Researcher: The target is a phosphopantetheine-binding protein from Actinomycetes, possibly a single domain of it. Its site spans helices and loops, with nonpolar side chains among polar and charged ones.

The target sequence is: MWDDRFEQILRPFLPFLPPQEELTPESDLKDLGLDSLGTVQLLGTLEEDYQVRFRDSALTMDTFRTAGVLWDTVRGMLQSTAS

The starting design, a 94-residue minibinder, is: SLQAEEAQRYYEPRFNEVISLLENMEIRDADERERVKFLIFLAKFQFKQLVEQLYAAKTQAEADAKTAGLSNFVTGLFERVEELEEEEAALADQ

Structure prediction before any mutation:
């Protein structure tokens, strides 16, 4: 499961998520208000904060479908760079 | 509907203009160039969805909301172009 850092980065991009409601892996980010501009800004923020780069295979609409898919993508990149 | 046709006729040329601005922008940072390419891809998909939703509106309230959403989306893209142009100008001055 993700840590507080990931959730703190993600929440500002989700205007429709109530402050008291927890994110789940199944949370649909578009339904929570993530649009194209927000997606690219979120992408840049994640790259900068986690020191990763989303490669072409990760630059798809599916990557940003749910919080779970996005976290799995970031976590996968972190595991690849930690050797 | 007539409102959907009028909104599309107004906003589609403006959307095409802002996409052209993004496509032709000279961006020094390779990572930023890739993010702009991704933005262009997502924006084209989003514009198509917004127009489809506008034509699917069944009430005046829905049509007004979808028209406003389309306006906000296109305006937001122009604002992003301005931000990127300012960032590039600042780098050029270094």

Modeller: The binder meets that site mainly through helix 2, with a little of helix 3. All structures and binding outcomes here are computed predictions, not measurements.

Researcher: In binder helix 2, Leu39 rests against target Ser36, Leu37 and Val40. What does p.Leu39Thr do?

Modeller: Predicted affinity falls sharply, and the binder has no reliable placement on the target. Threonine is shorter, more polar and less suited to a helix, so it probably covers that patch poorly. The starting design remains the current lead.

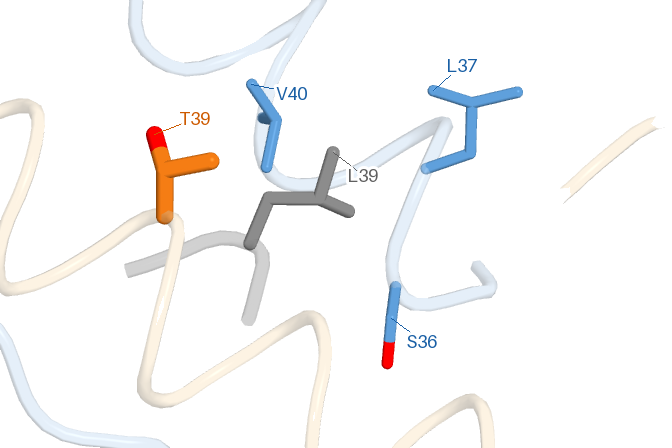
The binder's p.Leu39Thr is shown with the old side chain gray, the new one orange, and target Ser36, Leu37 and Val40 blue. Dashes in these pictures mark polar contacts in a single prediction; some don't hold up in repeat predictions, and the text doesn't count them.

Researcher: Binder Phe38 touches target Leu43, Leu59, Thr60 and Phe64, while binder Phe45 touches target Met61. How does p.Phe38Tyr + p.Phe45His fare?

Modeller: It scores above the start and becomes the current lead. Tyr38 keeps those neighbours and adds a hydrogen bond to the backbone of target Thr60, and His45 still meets target Met61. This step alone cannot say which mutation helps.

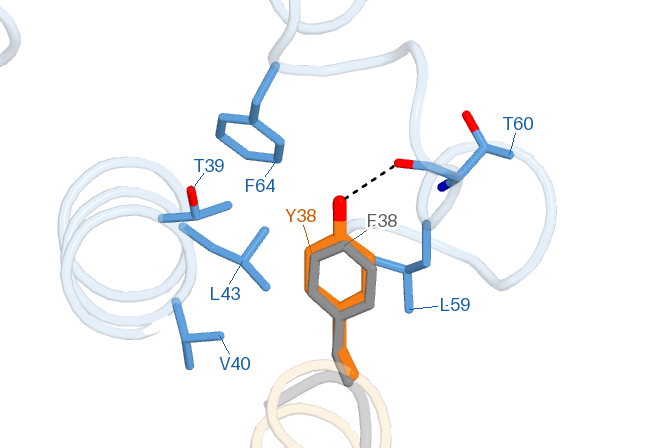
Binder mutation p.Phe38Tyr appears with target Thr39, Val40, Leu43, Leu59, Thr60 and Phe64.

Researcher: What about p.Tyr38Phe, removing the hydroxyl that bonds to target Thr60?

Modeller: Predicted affinity is essentially unchanged, and the current lead keeps Tyr38. Phe38 has the same packing partners without the hydrogen bond, while binder Leu42 loses touch with target Met61. The hydroxyl seems dispensable, which points to His45 as the source of the earlier predicted gain, though its contacts do not show why.

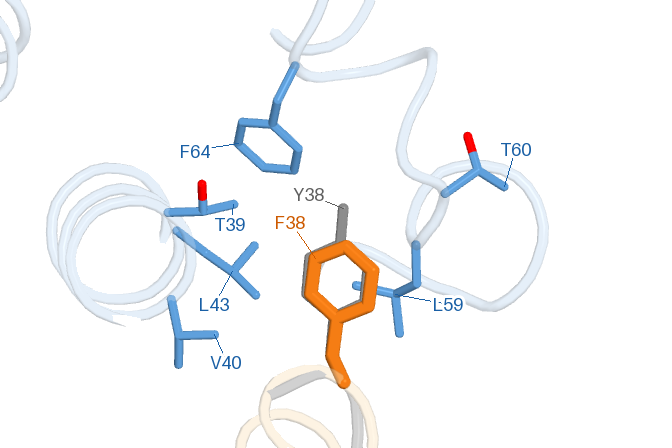
Target Thr39, Val40, Leu43, Leu59, Thr60 and Phe64 surround the binder's p.Tyr38Phe.

Researcher: In binder helix 3, Phe73 only grazes target Ser36 and Leu37. What comes of p.Phe73Leu?

Modeller: A predicted gain, and it is carried forward. Leu73 merely brushes target Leu37, but other contacts shift. Binder Glu34 now meets target Leu59, the backbone of binder Leu42 hydrogen-bonds to target Ser36, and binder Arg80 eases away from target Leu37. The smaller side chain may let helix 2 settle more closely.

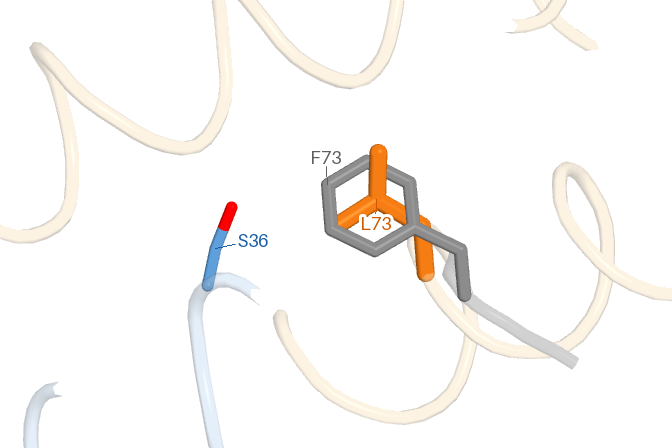
The binder's p.Phe73Leu is drawn beside target Ser36.

Researcher: Besides that backbone bond, binder Leu42 lies against target Ser36, Thr39 and Met61. How does p.Leu42Ala compare?

Modeller: It scores far below the current lead, so leucine stays. Ala42 touches only target Ser36, without the hydrogen bond. Binder Tyr38 trades target Leu43 for Thr39, and binder Phe41 loses target Thr60. A methyl group is probably too small to fill this space and keep its neighbours seated.

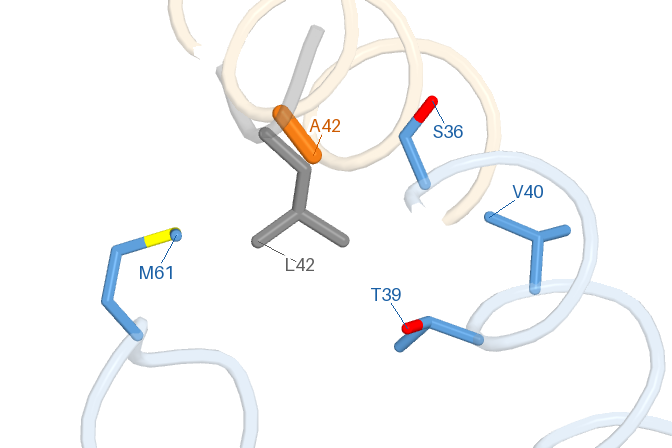
Binder mutation p.Leu42Ala is shown with target Ser36, Thr39, Val40 and Met61.

Researcher: Binder Glu34 touches target Leu59 and sits near the similarly charged Asp56. Binder Tyr38 lies among target Leu43, Leu59, Thr60 and Phe64, and binder Phe41 covers target Thr60 and Met61. What happens with p.Glu34Ile + p.Tyr38Asp + p.Phe41Ser?

Modeller: The predicted loss is large, and none is kept. The modelled complex is too uncertain to read contacts from. Removing two aromatic rings and putting a carboxylate against a nonpolar patch is a plausible cause, but the three effects cannot be separated.

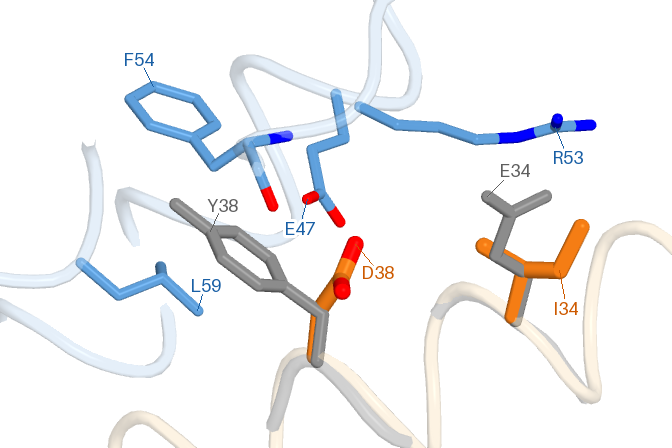
With the old binder laid onto the new pose, p.Tyr38Asp + p.Glu34Ile appears beside target Glu47, Arg53, Phe54 and Leu59.

Researcher: Binder His45 leans on target Met61. What does the model make of p.His45Arg?

Modeller: It underperforms badly in silico, and histidine stays. Arg45 still reaches target Met61, but binder Phe41 loses target Thr60, and binder Leu42 loses its backbone bond to target Ser36. A long, charged chain may disturb the local fit in a way that the rings of histidine and phenylalanine do not.

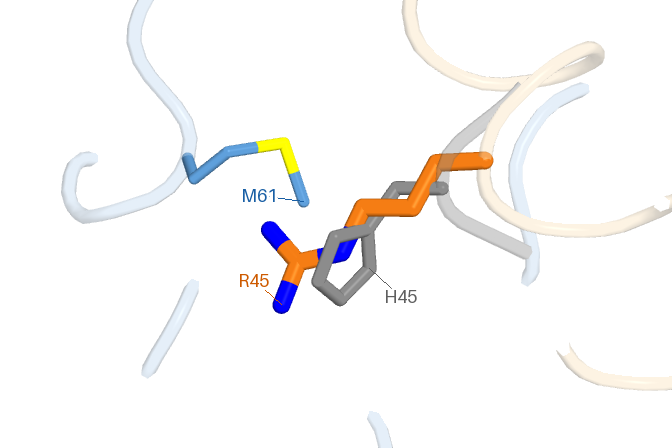
Target Met61 is drawn next to the binder's p.His45Arg.

Researcher: Binder Asp31 lies against target Arg53 and forms a salt bridge with it. What is the effect of p.Asp31Ile?

Modeller: Predicted affinity rises, making this the current lead. Ile31 keeps the contact with target Arg53 without the salt bridge. Exposed charge pairs often contribute little because both partners must shed water, and isoleucine may do better against the nonpolar stretch of the arginine.

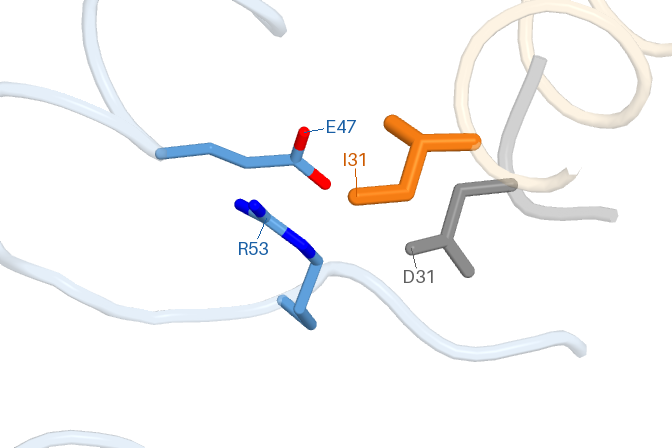
The binder's p.Asp31Ile is pictured with target Glu47 and Arg53.

Researcher: Binder Tyr38 now touches target Leu59, Thr60 and Phe64, still bonding to the Thr60 backbone. How does p.Tyr38Phe do in this background?

Modeller: The two score about level, so the current lead stands. Phe38 keeps the packing and drops the hydrogen bond. Binder Arg35 also loses target Leu43, binder Phe41 loses target Thr60, and binder Leu42 loses its backbone bond to target Ser36. The ring again seems to be what counts, and those other losses carry no evident net cost.

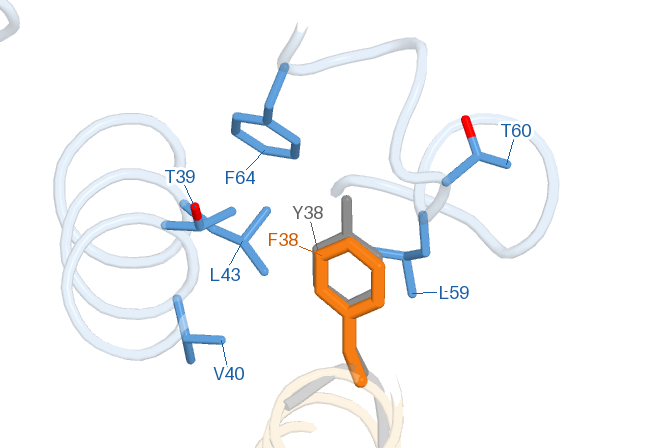
Binder mutation p.Tyr38Phe sits among target Thr39, Val40, Leu43, Leu59, Thr60 and Phe64.

Researcher: Consider p.Glu34Lys + p.Tyr38Phe + p.Gln46Glu. Binder Glu34 is still by target Asp56 and Leu59, binder Tyr38 is as just described, and binder Gln46 hydrogen-bonds to the side chain and backbone of target Ser36.

Modeller: The combination is superior by the score, and all three enter the current lead. Lys34 forms a salt bridge with target Asp56 and keeps Leu59. Phe38 contacts target Thr39, Leu43, Leu59, Thr60 and Phe64. Glu46 retains the bonds to target Ser36, although it lies near the negative target Asp35. Binder Arg35, Phe41 and Leu42 lose target Leu43, Thr60 and Met61, respectively. Turning repulsion into attraction at binder position 34 is a reasonable explanation, but no variant isolates it.

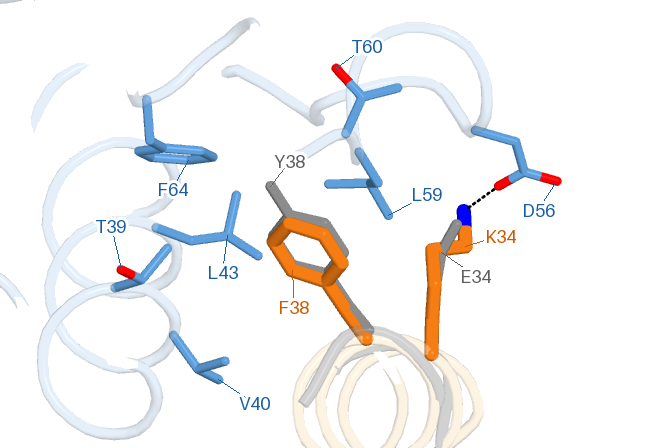
The binder's p.Tyr38Phe + p.Glu34Lys is shown with target Thr39, Val40, Leu43, Asp56, Leu59, Thr60 and Phe64.

Researcher: Binder Ile31 touches target Arg53. Binder Arg35 lies near that same positive residue, touches target Val40 and pairs with target Glu47. Binder Leu39 covers target Ser36, Leu37 and Val40. What about p.Ile31Tyr + p.Arg35Tyr + p.Leu39Met?

Modeller: Predicted affinity falls, and the set is dropped. Tyr31 touches target Glu47 and Arg53, hydrogen-bonding to Glu47 and the backbone of target Phe54. Tyr35 meets target Leu43 and Glu47, with a hydrogen bond replacing the salt bridge, and Met39 loses target Ser36. The new bonds may not repay what is given up, though no single mutation can be blamed.

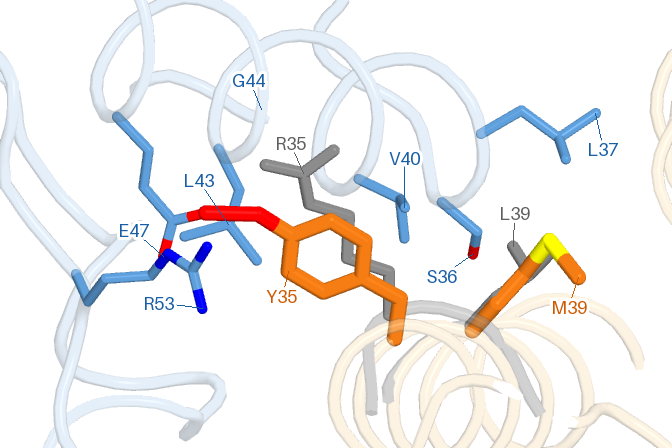
Target Ser36, Leu37, Val40, Leu43, Gly44, Glu47 and Arg53 frame the binder's p.Arg35Tyr + p.Leu39Met.

Researcher: Binder Leu42 contacts target Ser36 and Thr39, while binder Arg80, in helix 3, hardly reaches target Leu37. Where does p.Leu42Lys + p.Arg80Ile land?

Modeller: It scores far below the current lead and is not kept. Lys42 preserves leucine's contacts and adds target Met61, while Ile80 stays marginal. Binder Gln49 gains a hydrogen bond to target Lys30, but binder Arg35, Phe38 and Leu39 lose target Val40, Leu43 and Ser36, respectively. Partly burying a lysine charge could be costly, although this step cannot rule out an effect of Ile80.

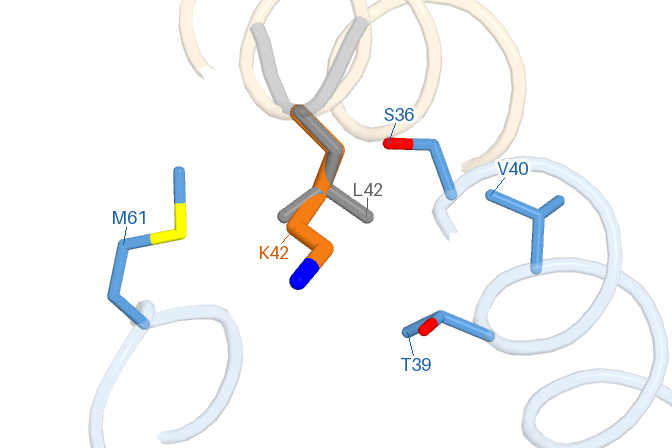
Binder mutation p.Leu42Lys is drawn with target Ser36, Thr39, Val40 and Met61.

Researcher: Binder Ile31 meets target Arg53, binder Lys34 meets target Asp56 and Leu59, and binder Glu46 bonds to target Ser36. What follows from p.Ile31Phe + p.Lys34Tyr + p.Glu46Leu?

Modeller: A steep predicted loss, leaving the current lead in place. No trustworthy bound arrangement emerges. Tyrosine cannot form the salt bridge and a leucine side chain cannot hydrogen-bond, so the binder may lose polar anchors at both ends of its contact surface.

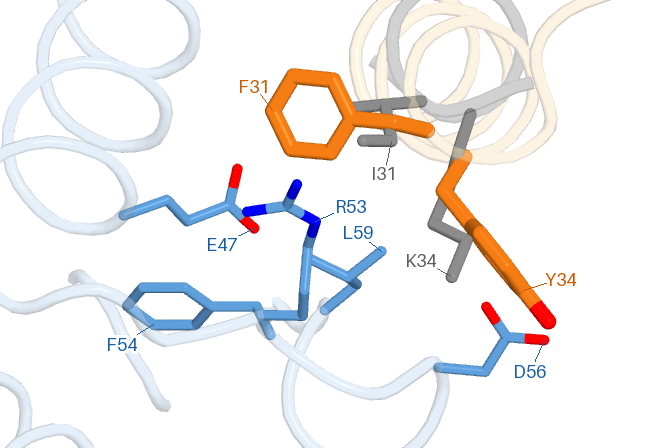
The binder's p.Lys34Tyr + p.Ile31Phe appears with target Glu47, Arg53, Phe54, Asp56 and Leu59.

Researcher: And p.Arg35Trp, replacing the binder arginine that touches target Val40 and pairs with target Glu47?

Modeller: It is inferior by the score, so arginine stays. Trp35 spreads over target Val40, Leu43, Gly44, Glu47 and Leu59, and binder Gln49 bonds to target Lys30. Broader contact apparently does not replace the charge pair, which also fits the variant carrying Tyr35.

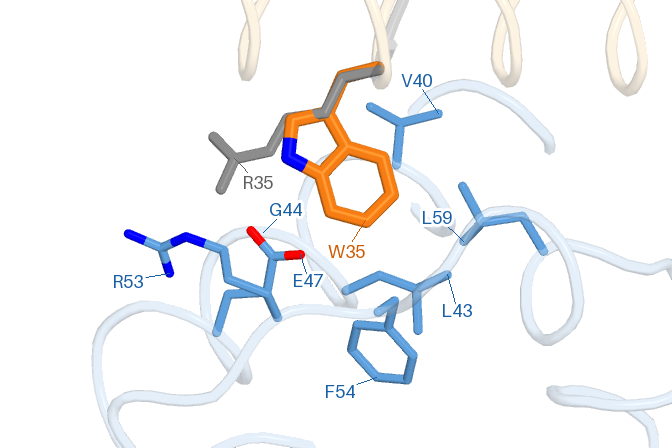
Binder mutation p.Arg35Trp is shown against target Val40, Leu43, Gly44, Glu47, Arg53, Phe54 and Leu59.

Researcher: How does p.Leu39Tyr fare, where the binder's leucine covers target Ser36, Leu37 and Val40?

Modeller: It underperforms in silico and is set aside. Tyr39 touches the same residues, but binder Arg35 loses target Val40. The larger, flat ring may fit less neatly and crowd its neighbour.

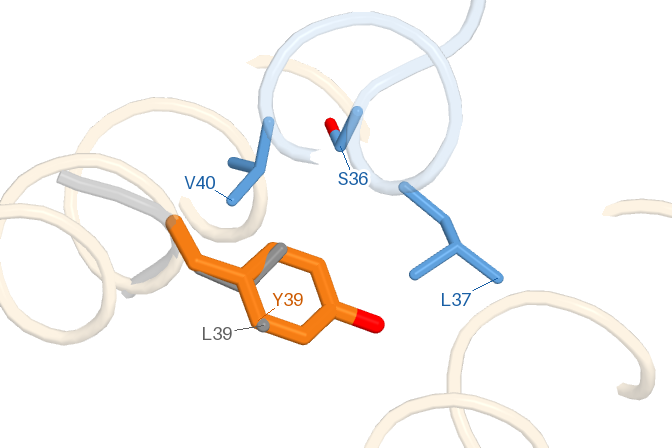
Target Ser36, Leu37 and Val40 are pictured with the binder's p.Leu39Tyr.

Researcher: What does p.Leu39Asn do to that same leucine and its contacts?

Modeller: Predicted affinity falls, and leucine is retained. Asn39 reaches only target Val40. Binder Glu46 gains packing against target Ser36, but binder Leu42 loses its backbone bond there, and binder Arg35 loses target Val40. Taken together, the variants suggest that this position depends on both leucine's shape and its nonpolar character.

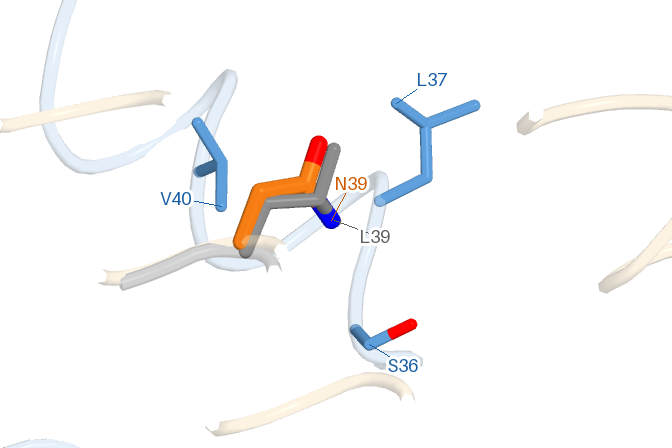
The binder's p.Leu39Asn is drawn beside target Ser36, Leu37 and Val40.

Researcher: Which design ranks highest overall?

Modeller: The one carrying p.Asp31Ile + p.Glu34Lys + p.Phe45His + p.Gln46Glu + p.Phe73Leu. Its predicted affinity is far above the start's, and its interface is modelled with confidence.

Its sequence is: SLQAEEAQRYYEPRFNEVISLLENMEIRDAIERKRVKFLIFLAKHEFKQLVEQLYAAKTQAEADAKTAGLSNLVTGLFERVEELEEEEAALADQ

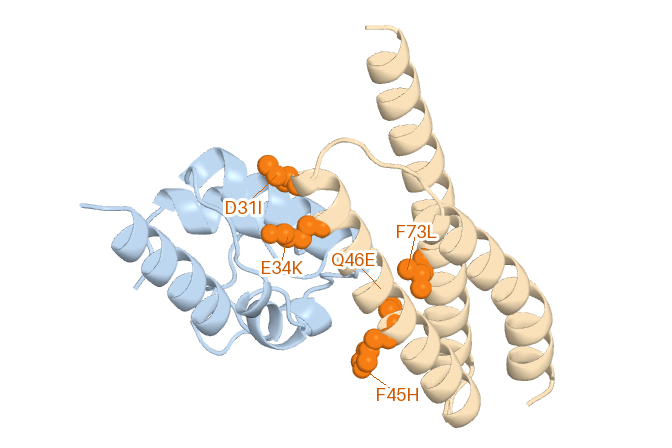
The whole final complex shows the target pale blue and the binder pale orange, with side chains that differ from the start as orange spheres.

Researcher: So what does this target want from a binder?

Modeller: The predictions favor a nonpolar centre on binder helix 2. That means phenylalanine or tyrosine at 38 against target Leu59, Thr60 and Phe64, leucine at 39 over target Leu37 and Val40, and leucine at 42 by target Ser36 and Thr39. Binder Phe41 and His45 cover target Met61. On helix 3, binder Leu77 meets target Leu37, and leucine is preferred to phenylalanine at 73.

Around that centre, they favor binder Ile31 against target Arg53 and binder Arg35 paired with target Glu47. Binder Lys34 facing target Asp56, and a hydrogen-bonding side chain at 46 for target Ser36, also look favorable, though only from combined mutations.

On the binder, they disfavor small polar residues or tyrosine at 39, alanine at 42, arginine at 45 and an aromatic ring at 35. With less certainty, they also argue against a charge at 38 or 42.